Researcher: The site on Proteasome assembly chaperone 3 from Mucorineae mixes greasy helical side chains with charges and exposed backbone. How does a binder cover the former without stranding polar groups away from water?

The target sequence: MENNEFPVKNKQIAINIDGIKTEISLQSFSDKIFIVVTQYGKIGSLIHTSLDAAPHRIGTLDTFPTTTQFLMGDSNGPQSDMYILYATSILQAIVAMNPHETRPLLLGIALRSIDDLAKRKKIFQQVTDLIMSNPVCQYITAILLT

The starting 64-residue minibinder: SREEIFRRMQRIASIAGDPDRYADLFFELLEYMEERQGKSRIEDFDPDLVDEFLDEEEERARRR

Predicted complex (target, then binder):
Amino acid sequence: MENNEFPVKNKQIAINIDGIKTEISLQSFSDKIFIVVTQYGKIGSLIHTSLDAAPHRIGTLDTFPTTTQFLMGDSNGPQSDMYILYATSILQAIVAMNPHETRPLLLGIALRSIDDLAKRKKIFQQVTDLIMSNPVCQYITAILLT
Amino acid sequence: SREEIFRRMQRIASIAGDPDRYADLFFELLEYMEERQGKSRIEDFDPDLVDEFLDEEEERARRR
Repeated sequence: MENNEFPVKNKQIAINIDGIKTEISLQSFSDKIFIVVTQYGKIGSLIHTSLDAAPHRIGTLDTFPTTTQFLMGDSNGPQSDMYILYATSILQAIVAMNPHETRPLLLGIALRSIDDLAKRKKIFQQVTDLIMSNPVCQYITAILLT
Repeated sequence: SREEIFRRMQRIASIAGDPDRYADLFFELLEYMEERQGKSRIEDFDPDLVDEFLDEEEERARRR
């Protein structure tokens, strides 16, 4: 086995969503999952989301209580509710696919402010679909099972 | 308050029962509040209307 290779798996994606360049980075570390979603070429807000400390030996849960903290950025800012939705929705989806996953999510996120609710929903769905249906994401979340 | 927003997001997740429904329910709340108050941000929502919406959704989930 490659003893000097990098154990971290990563993927970077750049796409246009409704004319807005959107960059997504996914990195799996031994102690956390790190995702960046940016429409400004920078991290923006930095959000830490973890599963609550309830022990679970079965590893089967539909949804989980989570704790979310803004490490950088304004937790009362105009997009904080959407950023919380991204962080909690992504972590819950990862755990739904891999019930033994215990790592927190660290999310760097910077999105354009969009008033149109239908467009905000469309962007959310497109971004989360890229993250969750991407084989790299599934591979990253399965690392602990092997 | 921000603590109240976090509490509501947790309640939405609990009612939803799965990650896809969680996001759908969050956006349904946004649509409901836009219709009732003309507001688009959760921080501006009348907490009583939010609770009314979530109470109804919780009851609907029980009847399934």

Modeller: It begins with two helices and a loop against the site. All structures and effects on binding here are computed, with nothing measured. Each design is compared with the best so far, called the reference.

Researcher: What does F6->L do in the binder's first helix?

Modeller: It is predicted to be tolerated, and the reference stays. Leucine rests against target T68 and I84 just as phenylalanine does, suggesting that the ring is dispensable.

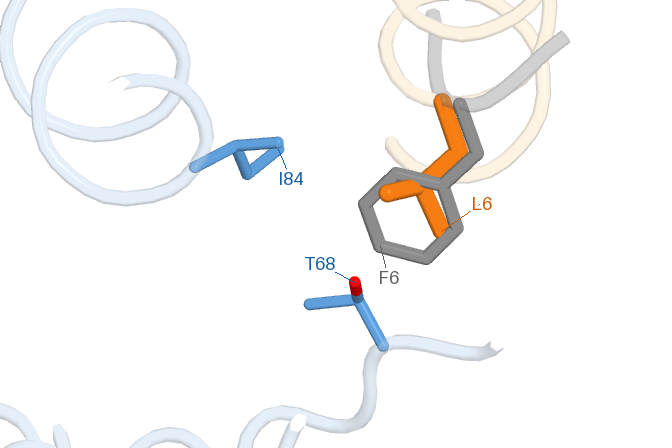
F6->L beside target T68 and I84, with the old side chain gray, the new one orange and target residues blue. Here and below, any dashes link polar atoms that lie close in one sampled model; a bond that most other predictions lack is treated as absent in the text.

Researcher: And its isomer, with F6->I?

Modeller: Predicted affinity is about the same, so F6 remains. Isoleucine, which branches nearer the backbone, keeps target T68 but loses I84 at no evident cost.

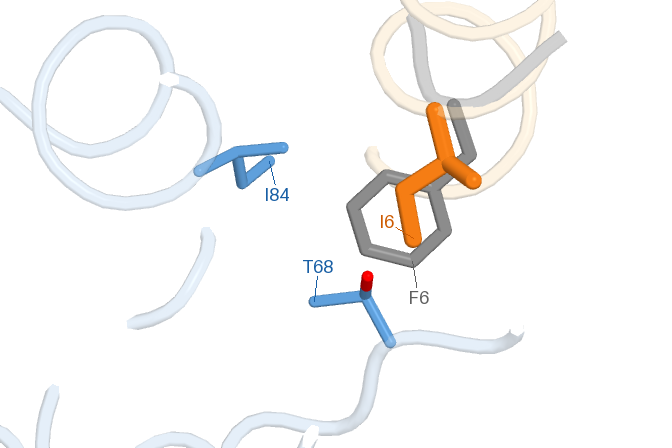
F6->I beside target T68 and I84.

Researcher: What about S14->D, further along that helix?

Modeller: It is predicted to be advantageous and becomes the reference. Serine and aspartate both merely graze target T63, so the contacts don't explain the benefit of adding this acidic group.

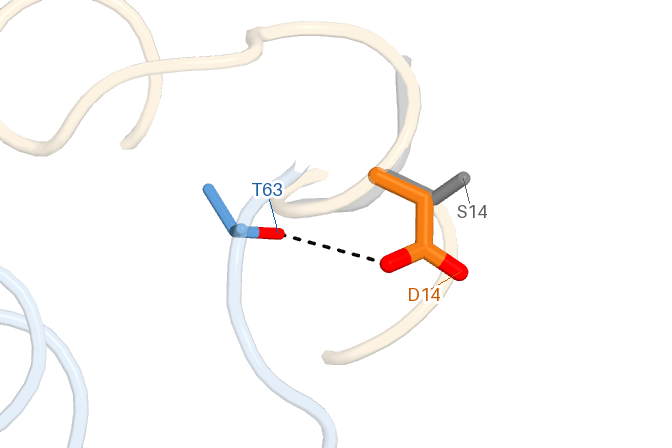
S14->D near target T63.

Researcher: How does F27->H fare in the second helix?

Modeller: It is predicted to be severely damaging. Phenylalanine nestles among target M82, L85, L117, R120, K121 and F124, whereas the histidine design cannot be placed reliably. A smaller, polar ring probably suits neither the hydrophobic residues nor the carbon stems of the charged ones.

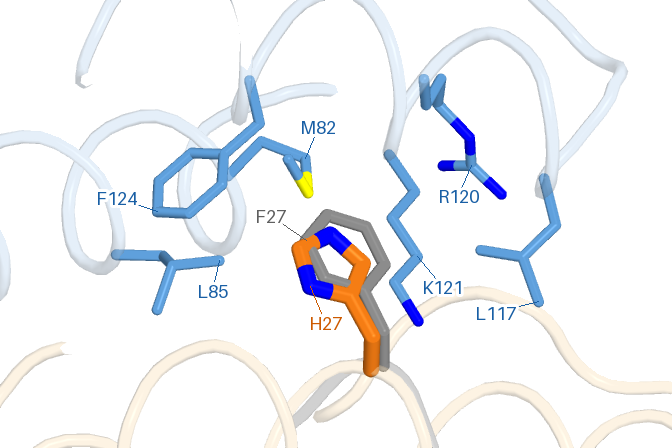
F27->H with target M82, L85, L117, R120, K121 and F124.

Researcher: Back in the first helix, what about M9->L?

Modeller: Predicted affinity decreases. Methionine lies against target I84 and L85, while leucine only brushes I84. Hydrogen bonds from binder Q10 and A13 also disappear, as does binder F26's contact with target M82. A branched chain may lack methionine's flexible reach.

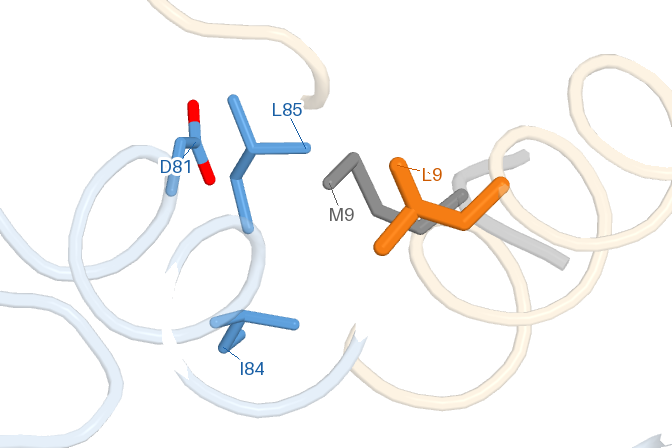
M9->L with target D81, I84 and L85.

Researcher: And M9->H?

Modeller: This design is inferior by the score. Histidine meets target D81 and I84 but misses L85, and binder Y22 loses its hydrogen bond to target T88. Both replacements give up L85, so reaching it may be what favors methionine.

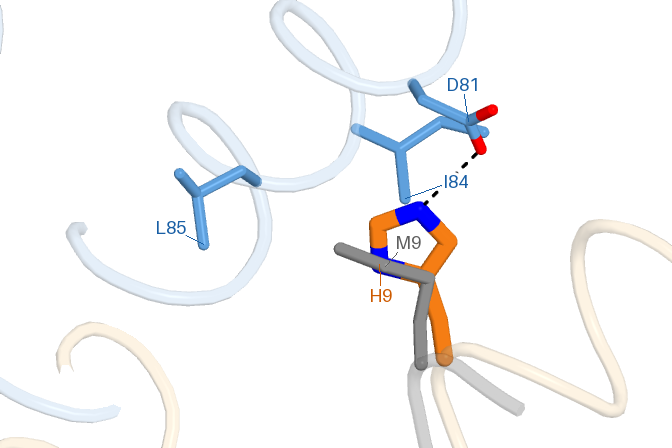
M9->H with target D81, I84 and L85.

Researcher: What happens with F26->L in the second helix?

Modeller: Predicted affinity decreases sharply. Phenylalanine covers target M82 and L85, and with leucine no dependable binding arrangement emerges. Hydrophobicity alone seems insufficient here; the ring's size or flat face probably matters.

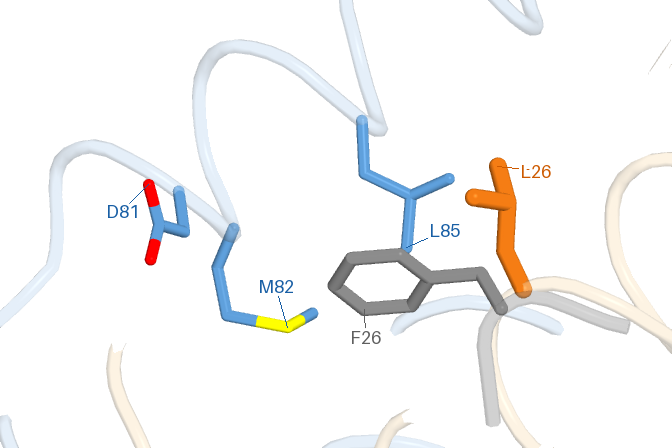
F26->L with target D81, M82 and L85.

Researcher: And A13->H in the first helix?

Modeller: It is expected to hurt. Alanine's backbone hydrogen bond to target T63 gives way to one from histidine to target Q92. Binder I5 and F6 gain contacts, but binder Q10 loses its bond to target T66, and binder P19 leaves target A93 and A96. The added bulk may shift how the binder sits.

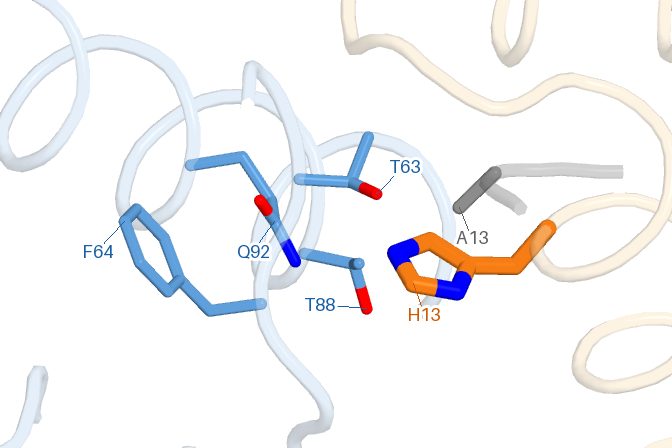
A13->H with target T63, F64, T88 and Q92.

Researcher: What does L30->M do in the second helix?

Modeller: Predicted affinity increases, and the mutation joins S14->D in the reference. Both side chains lean on target L117, while binder Q10 picks up a contact with target P65. Flexible methionine may fit the same hydrophobic partner more comfortably.

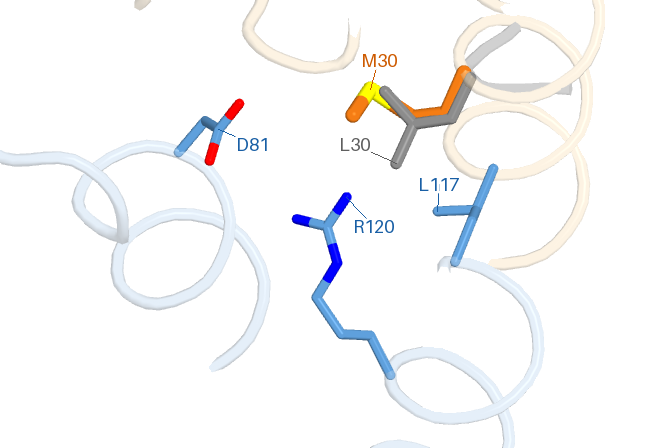
L30->M with target D81, L117 and R120.

Researcher: How about I42->F in the binder's loop?

Modeller: It is predicted to be damaging. Both residues lie against target D81 and hydrogen-bond to it through their backbone, but binder R41 loses its bond to the backbone of target N76. The larger ring may disturb the loop.

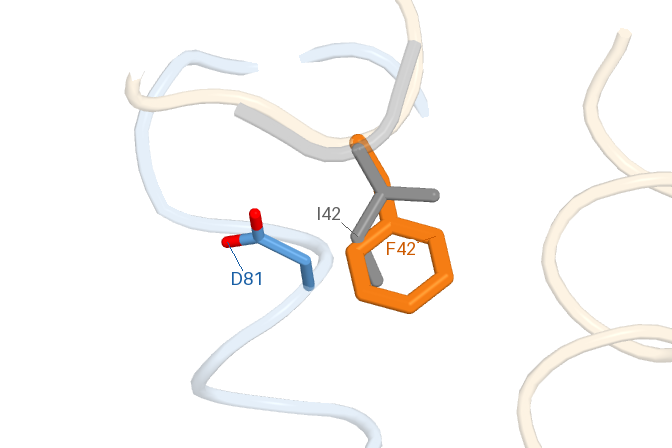
I42->F beside target D81.

Researcher: What follows from Q10->A in the first helix?

Modeller: The design is far inferior by the score. Glutamine touches target P65 and hydrogen-bonds to the backbone of target T66, whereas alanine makes no lasting contact. A methyl group presumably cannot stand in for an amide that reaches across to satisfy exposed backbone.

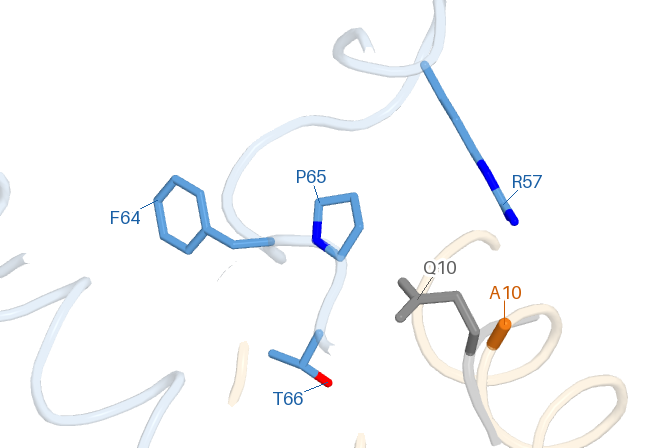
Q10->A with target R57, F64, P65 and T66.

Researcher: And F27->G in the second helix?

Modeller: It is expected to hurt badly, and the binder's placement becomes uncertain. Glycine removes the ring that sits among target M82, L85, L117 and their neighbours, and it may also loosen the helix. Together with histidine, this suggests a need for a large nonpolar side chain.

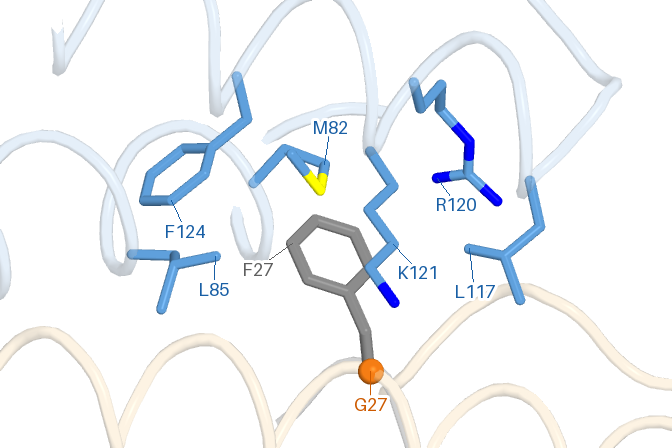
F27->G, laid onto the earlier design's pose, with target M82, L85, L117, R120, K121 and F124.

Researcher: What about E34->L, later in that helix?

Modeller: Predicted affinity decreases. Glutamate and leucine each only skim target L117, so the extra hydrophobic surface buys no new packing. The contacts leave the decline itself unexplained.

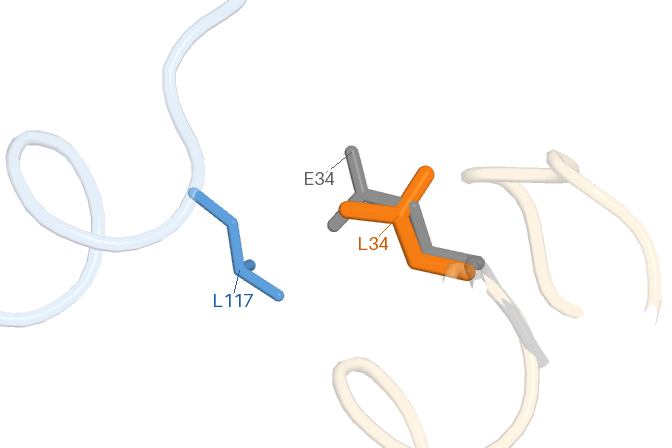
E34->L near target L117.

Researcher: How does Y22->A fare in the same helix?

Modeller: It is predicted to be highly damaging. Tyrosine spans target L85, T88 and S89 and hydrogen-bonds to T88, while alanine holds none of them. Binder P19 also loses target A96. A new salt bridge from binder D24 to target K121 apparently cannot replace a ring offering both packing and a polar tip.

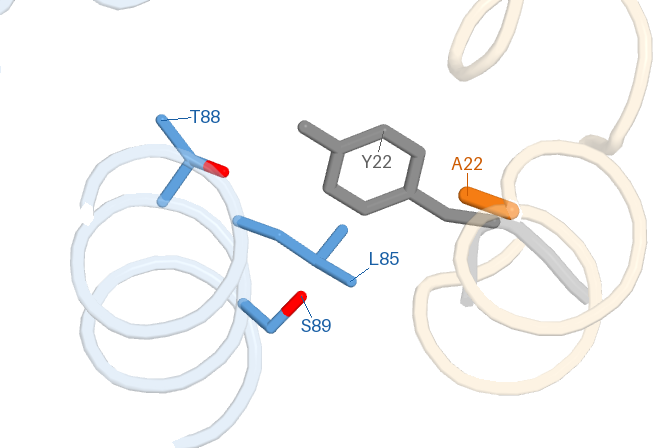
Y22->A with target L85, T88 and S89.

Researcher: What does I15->R do in the first helix?

Modeller: It is expected to help and is carried into the reference. Neither residue touches the target consistently, so the effect is probably indirect. Binder R2 trades its earlier contacts with target S75 for hydrogen bonds to that residue's backbone and to target S80, plus a salt bridge with target D81. Binder F6 meanwhile loses target T68.

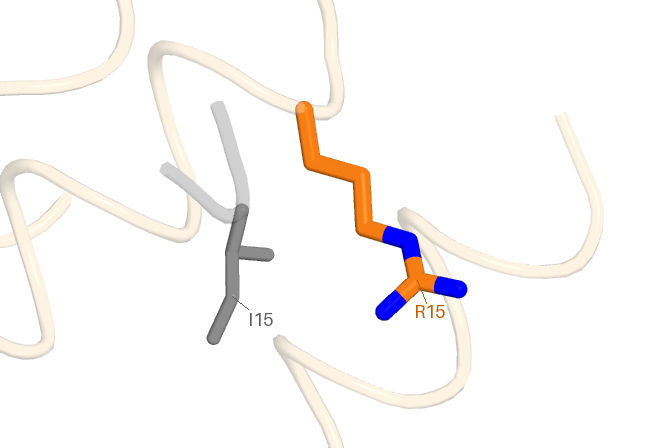
I15->R, with the old binder laid onto the new pose and no target residue close enough to draw.

Researcher: And S40->K in the loop?

Modeller: The design is level by the score, so serine stays. Both residues graze target D81, and lysine also brushes target D115 without forming a salt bridge. Binder Q10 gains a bond to the backbone of target T66, with no net benefit.

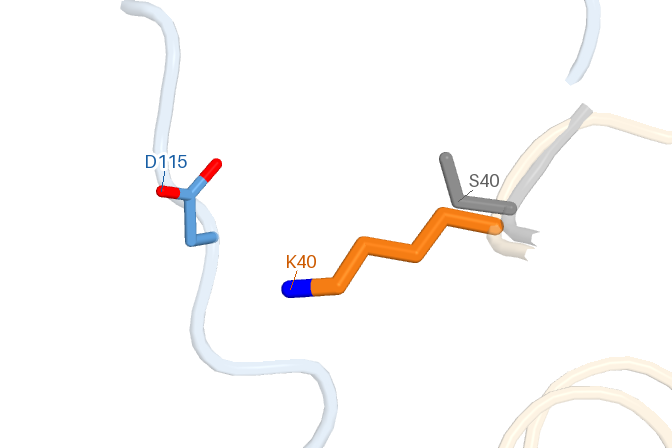
S40->K near target D115.

Researcher: What about I42->H nearby?

Modeller: Predicted affinity decreases greatly. Histidine still touches and hydrogen-bonds to target D81, but the bond from the binder's backbone is gone. Binder R7 and Q10 also lose bonds to target T67 and T66, respectively. That backbone link may help position the whole binder.

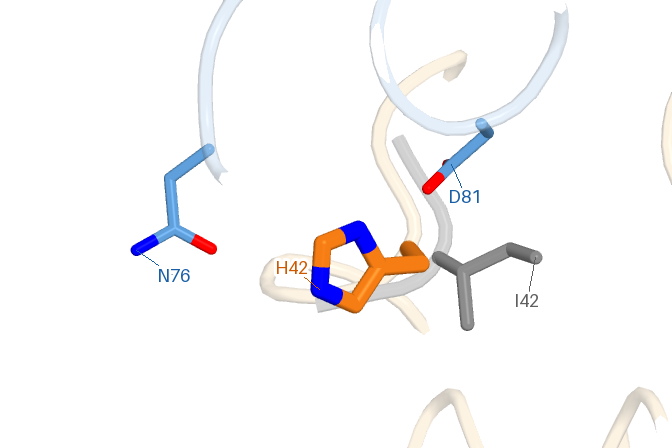
I42->H with target N76 and D81.

Researcher: And I42->V?

Modeller: It is predicted to be tolerated, leaving the reference unchanged. Valine preserves both the packing and the backbone hydrogen bond to target D81. Set beside phenylalanine and histidine, it suggests that a compact aliphatic residue suits this loop.

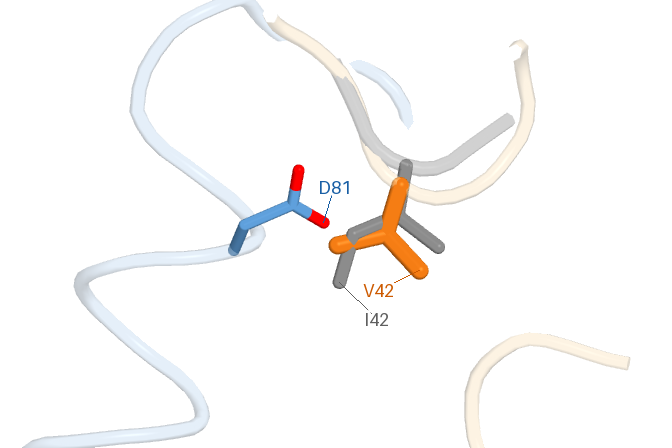
I42->V beside target D81.

Researcher: What does E3->D do near the start of the first helix?

Modeller: Predicted affinity hardly moves, and E3 is kept. Glutamate only skims target T66, T67 and T68, and the shorter aspartate has no persistent partner, consistent with a peripheral position. Binder A13 gains contact with target T63, while binder R7 loses its bond to target T67.

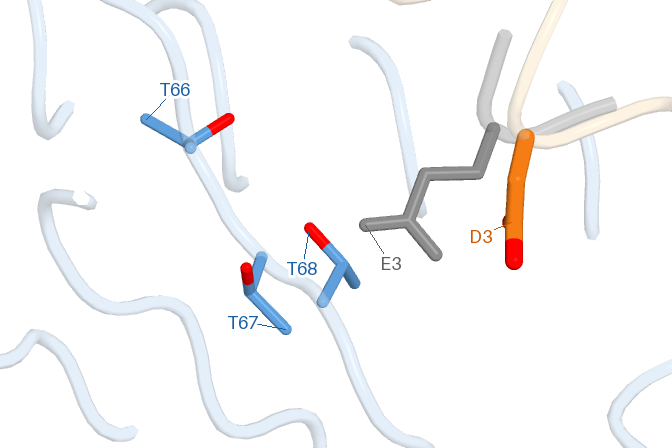
E3->D with target T66, T67 and T68.

Researcher: Which design stands best overall?

Modeller: The one carrying S14->D/I15->R/L30->M. It is far superior to the start by the score, and its interface is predicted with confidence.

Its sequence: SREEIFRRMQRIADRAGDPDRYADLFFELMEYMEERQGKSRIEDFDPDLVDEFLDEEEERARRR

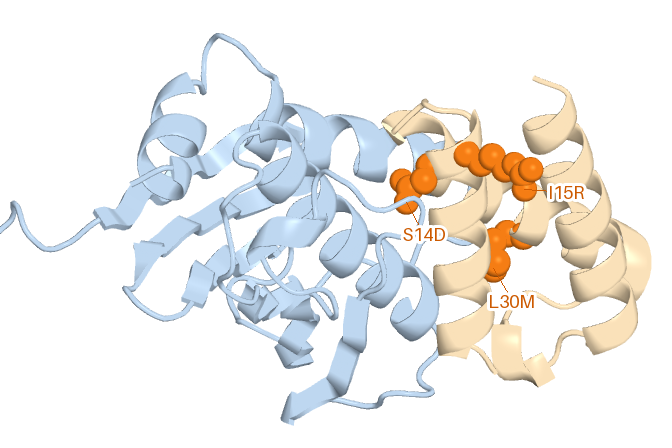
The final complex, with the target pale blue, the binder pale orange and the side chains of S14->D/I15->R/L30->M as orange spheres.

Researcher: So what does this target want from a binder?

Modeller: The predictions favor an aromatic core on the binder's second helix: Y22 packing against and hydrogen-bonding to target T88, F26 over target M82 and L85, and F27 reaching from those two to L117 and F124. Methionine is preferred at binder positions 9 and 30, and small alanine over histidine at 13.

Around that core, they favor polar links: binder Q10 to target T66, binder R2 to target D81, and the backbone of binder position 42, with isoleucine or valine, to the same aspartate. The final model also pairs binder R7 with target D52 and binder D24 with target K121, though no mutation isolates any of the salt bridges. Binder D14 and R15 are favored despite little or no direct contact.

The predictions argue against shrinking the core rings or making F27 polar, removing the Q10 amide, putting a ring at position 42, and swapping the peripheral E34 for leucine.